Biochemist: A proline, the first of two in a row, lies in a loop where this binder meets its target, a nuclear transport factor 2 family protein from Polyangium.

The target sequence is MKEAEARQIIEAYFHAAMKEPDIRVFTAFFAPDGVLEDPVGTPPLRGREAIASFLEAGKSKLGPSEIVVREIITCGSESAVRWSGDLLTKRGERLNIEGIGVFTFDEQNKLRHVREFYDVAKLLAIFS

The starting minibinder is MDDKELFFAFRIKHLITKMFPDKDPEDISEEEMKKVVKKLKSQGLEDKEWEDFAYDLNENGKEIFKKI

Backbone model:
Amino acid sequence: MKEAEARQIIEAYFHAAMKEPDIRVFTAFFAPDGVLEDPVGTPPLRGREAIASFLEAGKSKLGPSEIVVREIITCGSESAVRWSGDLLTKRGERLNIEGIGVFTFDEQNKLRHVREFYDVAKLLAIFS
Amino acid sequence: MDDKELFFAFRIKHLITKMFPDKDPEDISEEEMKKVVKKLKSQGLEDKEWEDFAYDLNENGKEIFKKI
Repeated sequence: MKEAEARQIIEAYFHAAMKEPDIRVFTAFFAPDGVLEDPVGTPPLRGREAIASFLEAGKSKLGPSEIVVREIITCGSESAVRWSGDLLTKRGERLNIEGIGVFTFDEQNKLRHVREFYDVAKLLAIFS
Repeated sequence: MDDKELFFAFRIKHLITKMFPDKDPEDISEEEMKKVVKKLKSQGLEDKEWEDFAYDLNENGKEIFKKI
């Protein structure tokens, strides 16, 4: 996979997570048996139904928010991405957070595995 | 309870609100919680993953769900 193709998909993925009201737009980025670790160290989300439930939980707490790709390095079907998030809660609290995502694509350019690294304590501080 | 366990508790609380929309999550019964766990496992949660994260929820779930 070329880096430009990976960047385009990953930017659309983050846009879907933050901006798309239809959760199926987001889960369609994954293969049907795709796995999301978000964050790494919590129980993995396996399959589109589990991933959809996770996004619904996040959307229940968030207002208008944005995640921006800052850097990407692509090696074959895998990309390491440094991103920054400008998150707003429904209560009007704002958080700037950074993280790294590792994105593994299958042969149809669907996500087989996503591993998200970030300081979860920062999120917990605004979700109380 | 560490931050990743607490984050997982938020995922569980949300699932409770979907499965039992007429109840506050802190008030679900043991039998209702068993249904929640069964749902999580049907969605791919492994037994060891539940055991590793569920200890505090099994002991203090009502207090935890009140806080979050």

What surrounds that proline?

Structural biologist: It is the target's Pro43, with Arg46 further along the loop. Target helices add Phe54, Ala57, Val120 and Leu124, which face the binder's first helix. Every structure and binding effect here is computed, not measured. Each mutant carries swaps in the binder and is compared with the reference, the best design so far.

Biochemist: Take Q43Y with G44I. In the binder's second helix, Gln43 hydrogen-bonds to target Glu49 and touches Ala50; in the following loop, Gly44's backbone bonds to target Arg46. What happens?

Structural biologist: Predicted affinity is lower. Tyr43 gains target Ser53, Phe54 and a backbone bond to Arg46, while Ile44 meets Pro43 and Phe54. But binder Phe7 loses Phe54, and binder Arg11 trades its bond to Pro43's backbone for Asp38's. The added bulk may displace the first helix.

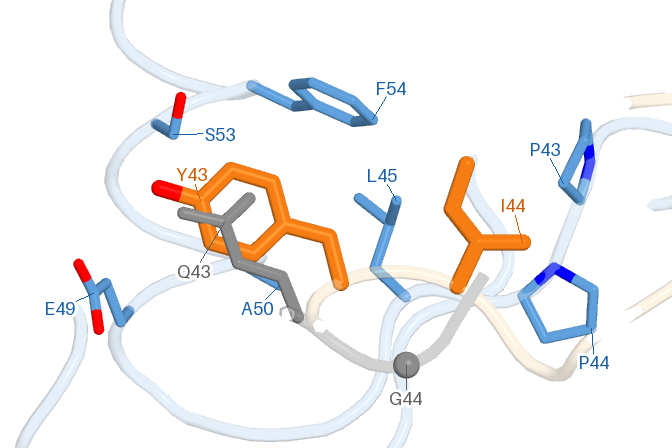
Q43Y and G44I near target Pro43, Glu49 and Phe54, with old side chains gray, new ones orange and target residues blue. The close-ups each come from a single predicted structure, whose polar contacts are dashed; the text follows the consensus of the predictions, so the two can differ.

Biochemist: What about D3V with E46W? Asp3, in the first helix, touches target Ala121 and Leu124, and the loop residue Glu46 forms a salt bridge with target Arg46.

Structural biologist: This mutant is far less likely to bind, by the model. No reliable placement emerges, so contacts cannot explain it. Two negative charges go at once, and either swap could be responsible.

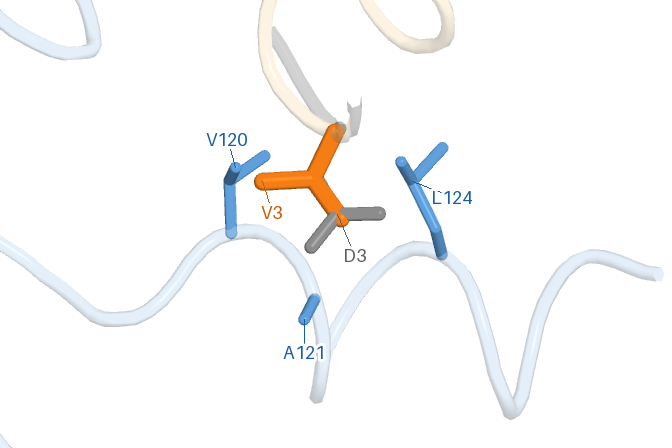
D3V beside target Val120, Ala121 and Leu124.

Biochemist: And F7I? Phe7, also in the first helix, lies against target Pro39, Phe54, Val120 and Leu124.

Structural biologist: Predicted affinity is about the same. Ile7 keeps Val120 and Leu124, loses the other two and adds Thr42. This hydrophobic patch apparently accepts a side chain without a ring.

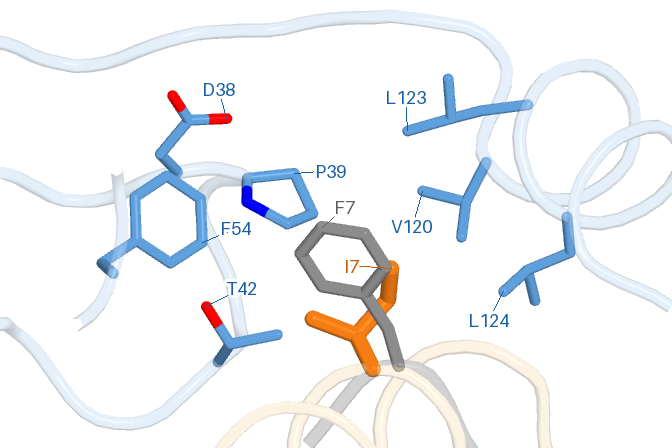
F7I among target Thr42, Phe54, Val120 and Leu124.

Biochemist: How do L6V and H14Y fare? Along that helix, Leu6 touches target Leu124, and His14 touches target Glu56 and Ala57.

Structural biologist: Together they leave predicted affinity essentially unchanged. Val6 still reaches Leu124, and Tyr14 keeps both partners while adding Ser60. Each swap preserves much of the old chemistry, which may explain the tolerance.

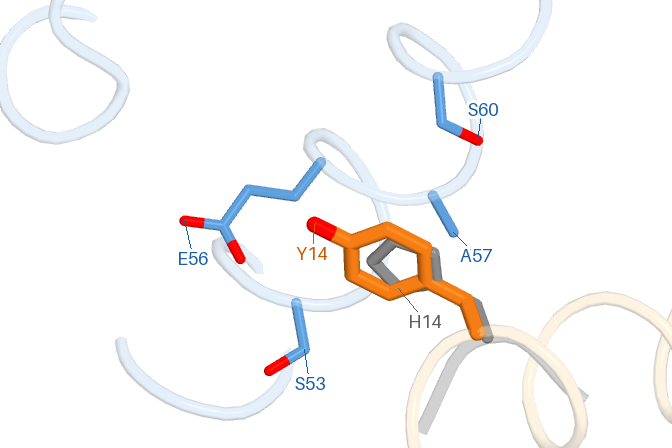
H14Y near target Glu56, Ala57 and Ser60.

Biochemist: What does I68V do? Ile68 ends the binder and has no consistent contact with the target.

Structural biologist: The mutant is more likely to bind, by the model, and becomes the reference. Val68 only grazes target Lys61 and Leu124, while binder Phe10 gains target Ala57. A smaller terminal side chain might let the first helix settle, but these contacts explain little.

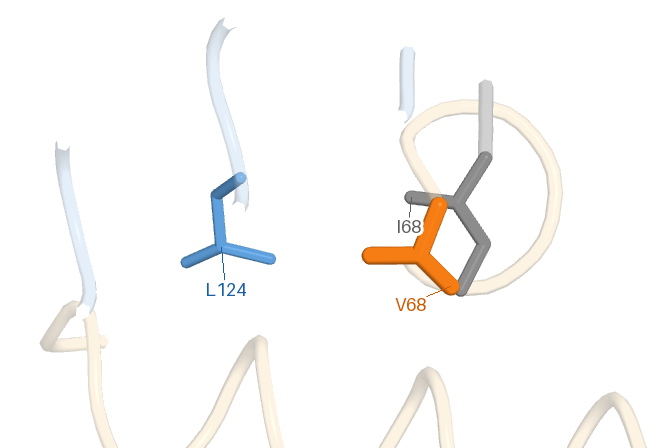
I68V near target Leu124.

Biochemist: Now E46L, at the glutamate that lies along target Arg46 and pairs with its charge?

Structural biologist: Predicted affinity falls. Leu46 touches target Pro43 instead, and the salt bridge disappears, along with the hydrogen bonds from binder Gln43 to target Glu49 and binder Gly44 to target Arg46. New nonpolar contacts seem a poor substitute for that polar network.

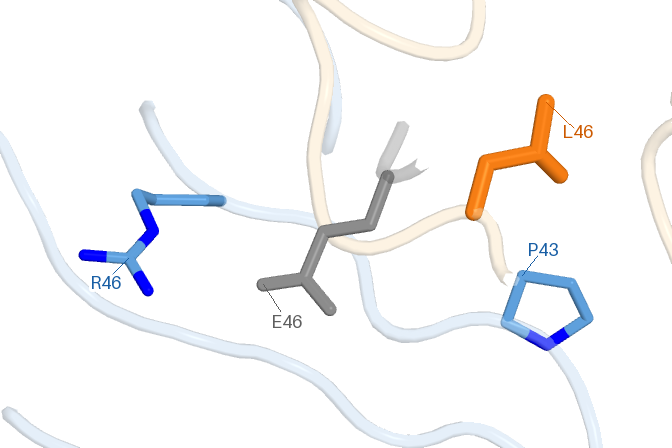
E46L beside target Pro43 and Arg46.

Biochemist: What about L6V with G44F, changing the leucine against target Leu124 and the glycine bonded to target Arg46?

Structural biologist: By the model, binding is much less likely. Val6 touches target Leu124 and Phe127, and Phe44 lies on target Pro43 and Pro44. Binder Gln43 leaves target Glu49, and binder Phe7 loses target Val120. Since L6V was tolerated alongside H14Y, I suspect G44F: glycine allows loop geometries that larger residues resist.

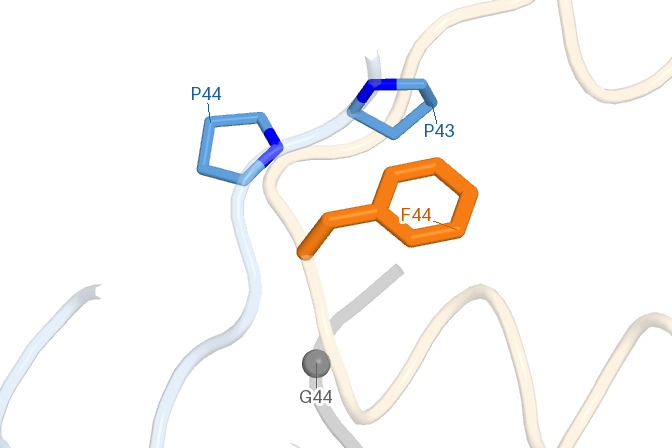
G44F beside target Pro43 and Pro44.

Biochemist: And F7I with H14R? Phe7 occupies the target's hydrophobic patch, and His14 rests by target Glu56 and Ala57.

Structural biologist: Predicted affinity is far lower, and the binder has no dependable position on the target. F7I alone was neutral on the earlier reference, which points to arginine or the combination. Having a glutamate nearby evidently does not ensure that a positive charge helps.

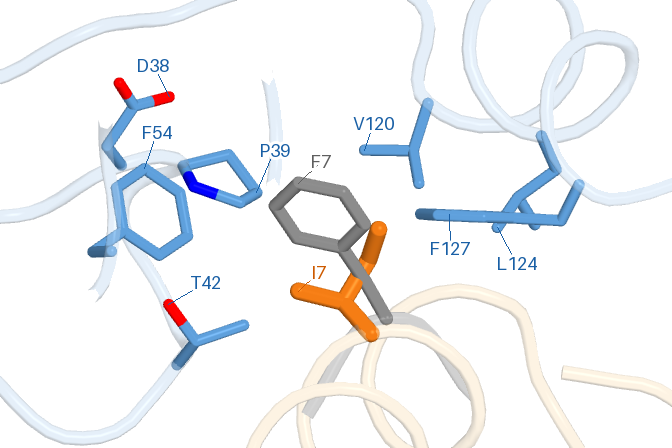
F7I with target Pro39, Phe54, Val120 and Leu124.

Biochemist: Consider K39F with E49L. Lys39, in the second helix, forms a salt bridge with the target's Glu49. The binder's own Glu49, in the third, forms one with target Arg46 and touches Pro43.

Structural biologist: The mutant is far less likely to bind, by the model. Phe39 touches the target glutamate without complementing its charge, and Leu49 makes no lasting contact. Binder Gly44 and Glu46 also lose target Arg46. Stripping charge from this polar edge probably hurts, though the swaps cannot be separated.

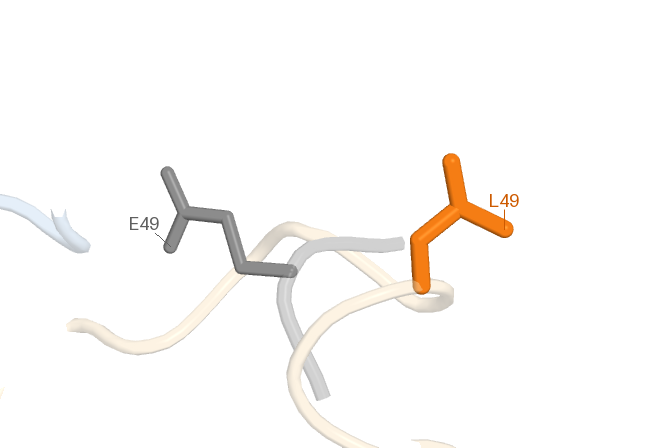
E49L, with the old binder laid onto the new pose and no target residue close enough to draw.

Biochemist: What of D52N, at a third-helix aspartate without a regular target partner?

Structural biologist: Predicted affinity holds about level. Asn52 has no partner either, so this charge seems unimportant to the interface.

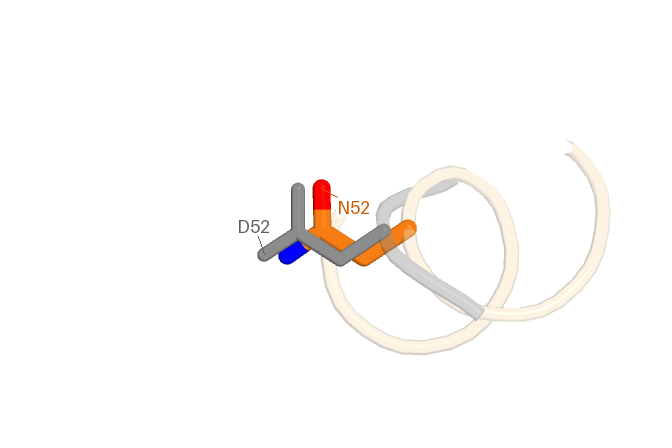
D52N, with no target residue close enough to draw.

Biochemist: How about K4L with E59K? Lys4, in the first helix, bonds to target Val40's backbone and touches Gly41 and Thr42. Glu59, in the third, makes no consistent contact.

Structural biologist: Predicted affinity is higher, and this becomes the reference. Leu4 keeps Gly41 and Thr42 without the hydrogen bond, and Lys59 stays off the target. Binder Asp3 gains target Val120, binder Trp50 gains target Pro43, and the backbone bond to target Arg46 passes from binder Gly44 to Gln43. Leucine may fit against that loop better, but the distant charge reversal could also contribute.

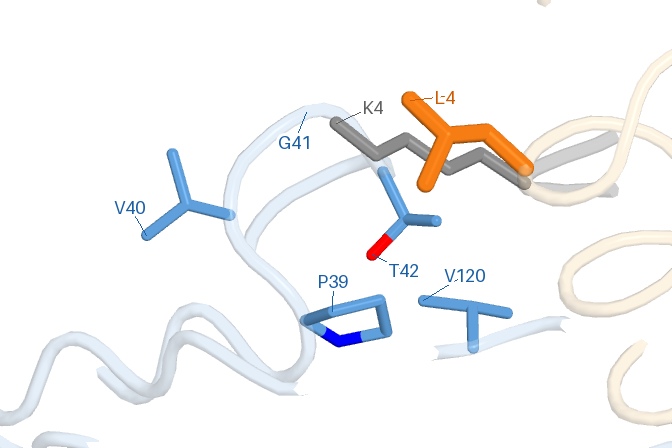
K4L beside target Val40, Gly41 and Thr42.

Biochemist: And F10Y with R11D, midway along the first helix? Phe10 touches target Ala57 and Lys61. Arg11 bonds to target Pro43's backbone and lies against target Leu45 and Phe54.

Structural biologist: Predicted affinity drops sharply. Tyr10 shifts to target Leu124, Asp11 merely brushes Phe54, and binder Val68 loses a backbone bond to Lys61. Aspartate lacks arginine's reach and cannot donate its hydrogen bond, a plausible cause, although tyrosine's hydroxyl may share the blame.

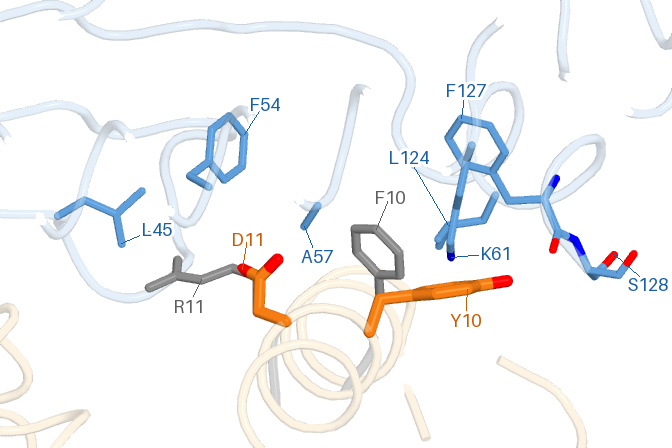
F10Y and R11D near target Leu45, Phe54, Ala57, Lys61 and Leu124.

Biochemist: What does F7M do? Phe7 now touches target Pro39, Thr42, Phe54, Val120 and Leu124.

Structural biologist: By the model, it is about as likely to bind. Met7 retains only Val120 and Leu124 and adds Leu123. As with isoleucine, covering that pair with a nonpolar side chain appears sufficient.

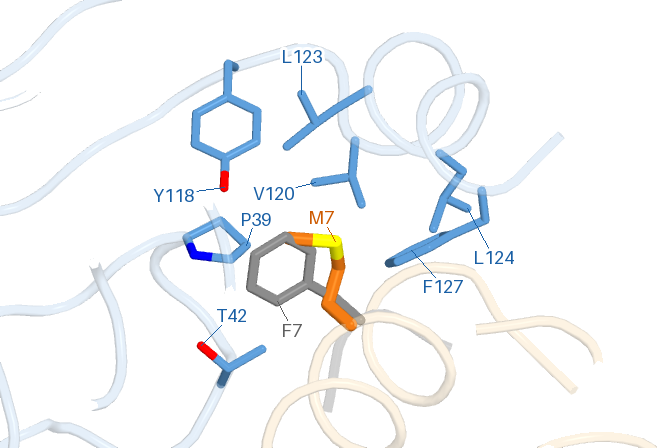
F7M near target Val120, Leu123 and Leu124.

Biochemist: What about L15A and K48P, in the first and third helices? Neither original residue consistently meets the target.

Structural biologist: There is no appreciable change in predicted affinity. Both replacements stay off the interface. Proline often disrupts helices, but perhaps is tolerated here because it falls near the start of one.

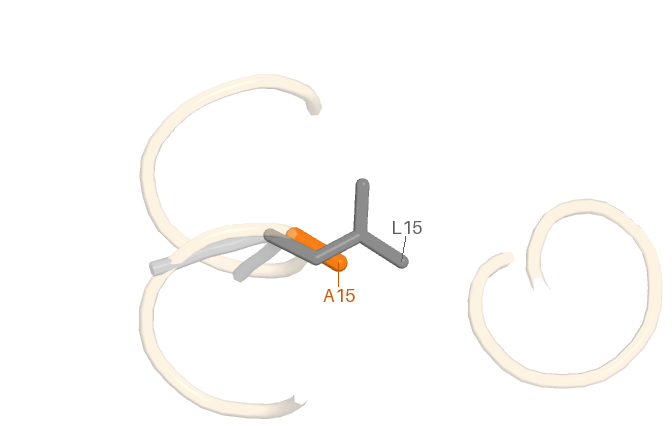
L15A, with no target residue close enough to draw.

Biochemist: And F7M with K48P, pairing the hydrophobic-patch position with that unpartnered lysine?

Structural biologist: Predicted affinity again stays about the same. Met7 touches target Pro39, Val120, Leu123 and Leu124, while Pro48 finds no partner. This agrees with both swaps being tolerated earlier.

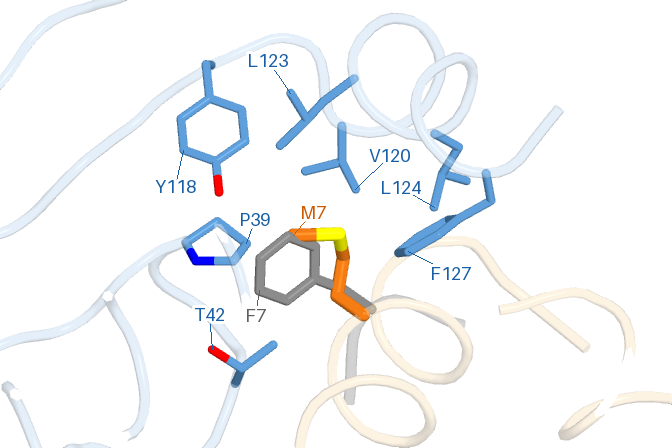
F7M among target Pro39, Val120, Leu123 and Leu124.

Biochemist: How does E5Q fare? Glu5 is in the first helix but makes no lasting target contact.

Structural biologist: The mutant is about equally likely to bind, by the model. Gln5 makes none either, so the charge here seems dispensable.

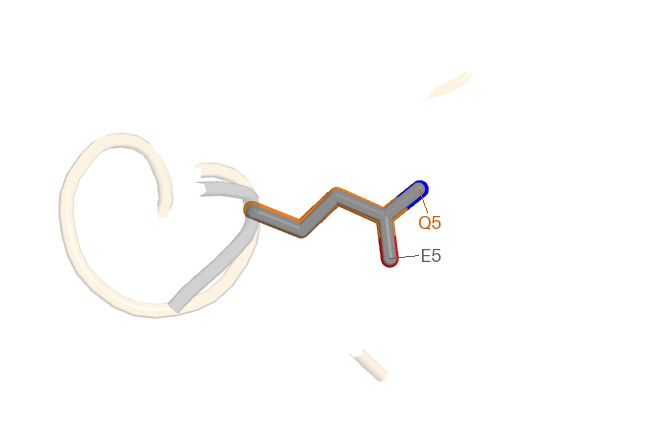
E5Q, with no target residue close enough to draw.

Biochemist: And I64V, at a third-helix isoleucine without a consistent target contact?

Structural biologist: Predicted affinity hardly moves. Val64 also stays off the target, and the binder presumably accommodates the missing carbon.

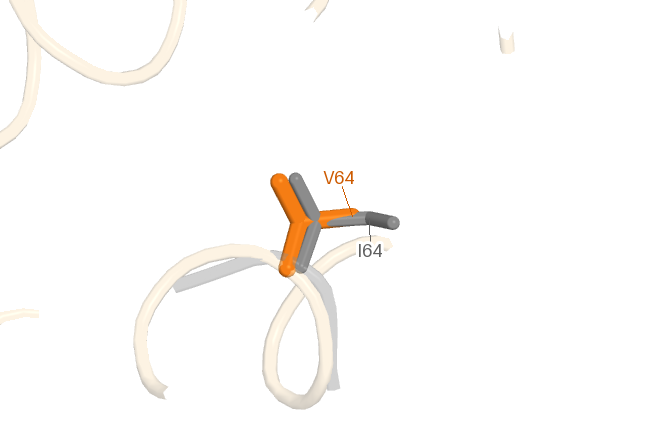
I64V, with no target residue close enough to draw.

Biochemist: Which design comes out best overall?

Structural biologist: The one carrying I68V, K4L and E59K. Its predicted affinity is far higher than the starting binder's, and its interface is modelled with confidence.

Its sequence is MDDLELFFAFRIKHLITKMFPDKDPEDISEEEMKKVVKKLKSQGLEDKEWEDFAYDLNKNGKEIFKKV

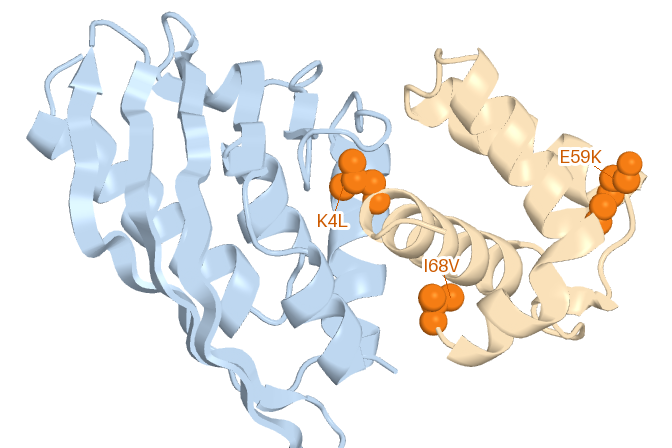
The whole final complex, with the target pale blue, the binder pale orange and side chains that differ from the start as orange spheres.

Biochemist: So what does this target want from a binder?

Structural biologist: The predictions favor a first helix that covers its nonpolar surface. Binder position 7 takes phenylalanine, methionine or isoleucine against target Val120 and Leu124, with Leu6 alongside. Binder Leu4 lies on target Gly41 and Thr42, while binder Phe8, Leu45 and Trp50 gather around target Pro43.

Binder Arg11 supplies a long hydrogen-bond donor for Pro43's backbone. Binder Phe10 and His14 cover target Ala57, Lys18 pairs with target Glu56, and Gln43 bonds through its backbone to target Arg46. At the binder's end, valine is favored over isoleucine.

The predictions disfavor leucine at binder position 46, even though Glu46's salt bridge is not a steady feature of the best design. Other warnings come from paired swaps and are less certain: avoid bulk at binder position 44, aspartate at 11, arginine at 14, and hydrophobic replacements for the charges facing target Arg46 and Glu49.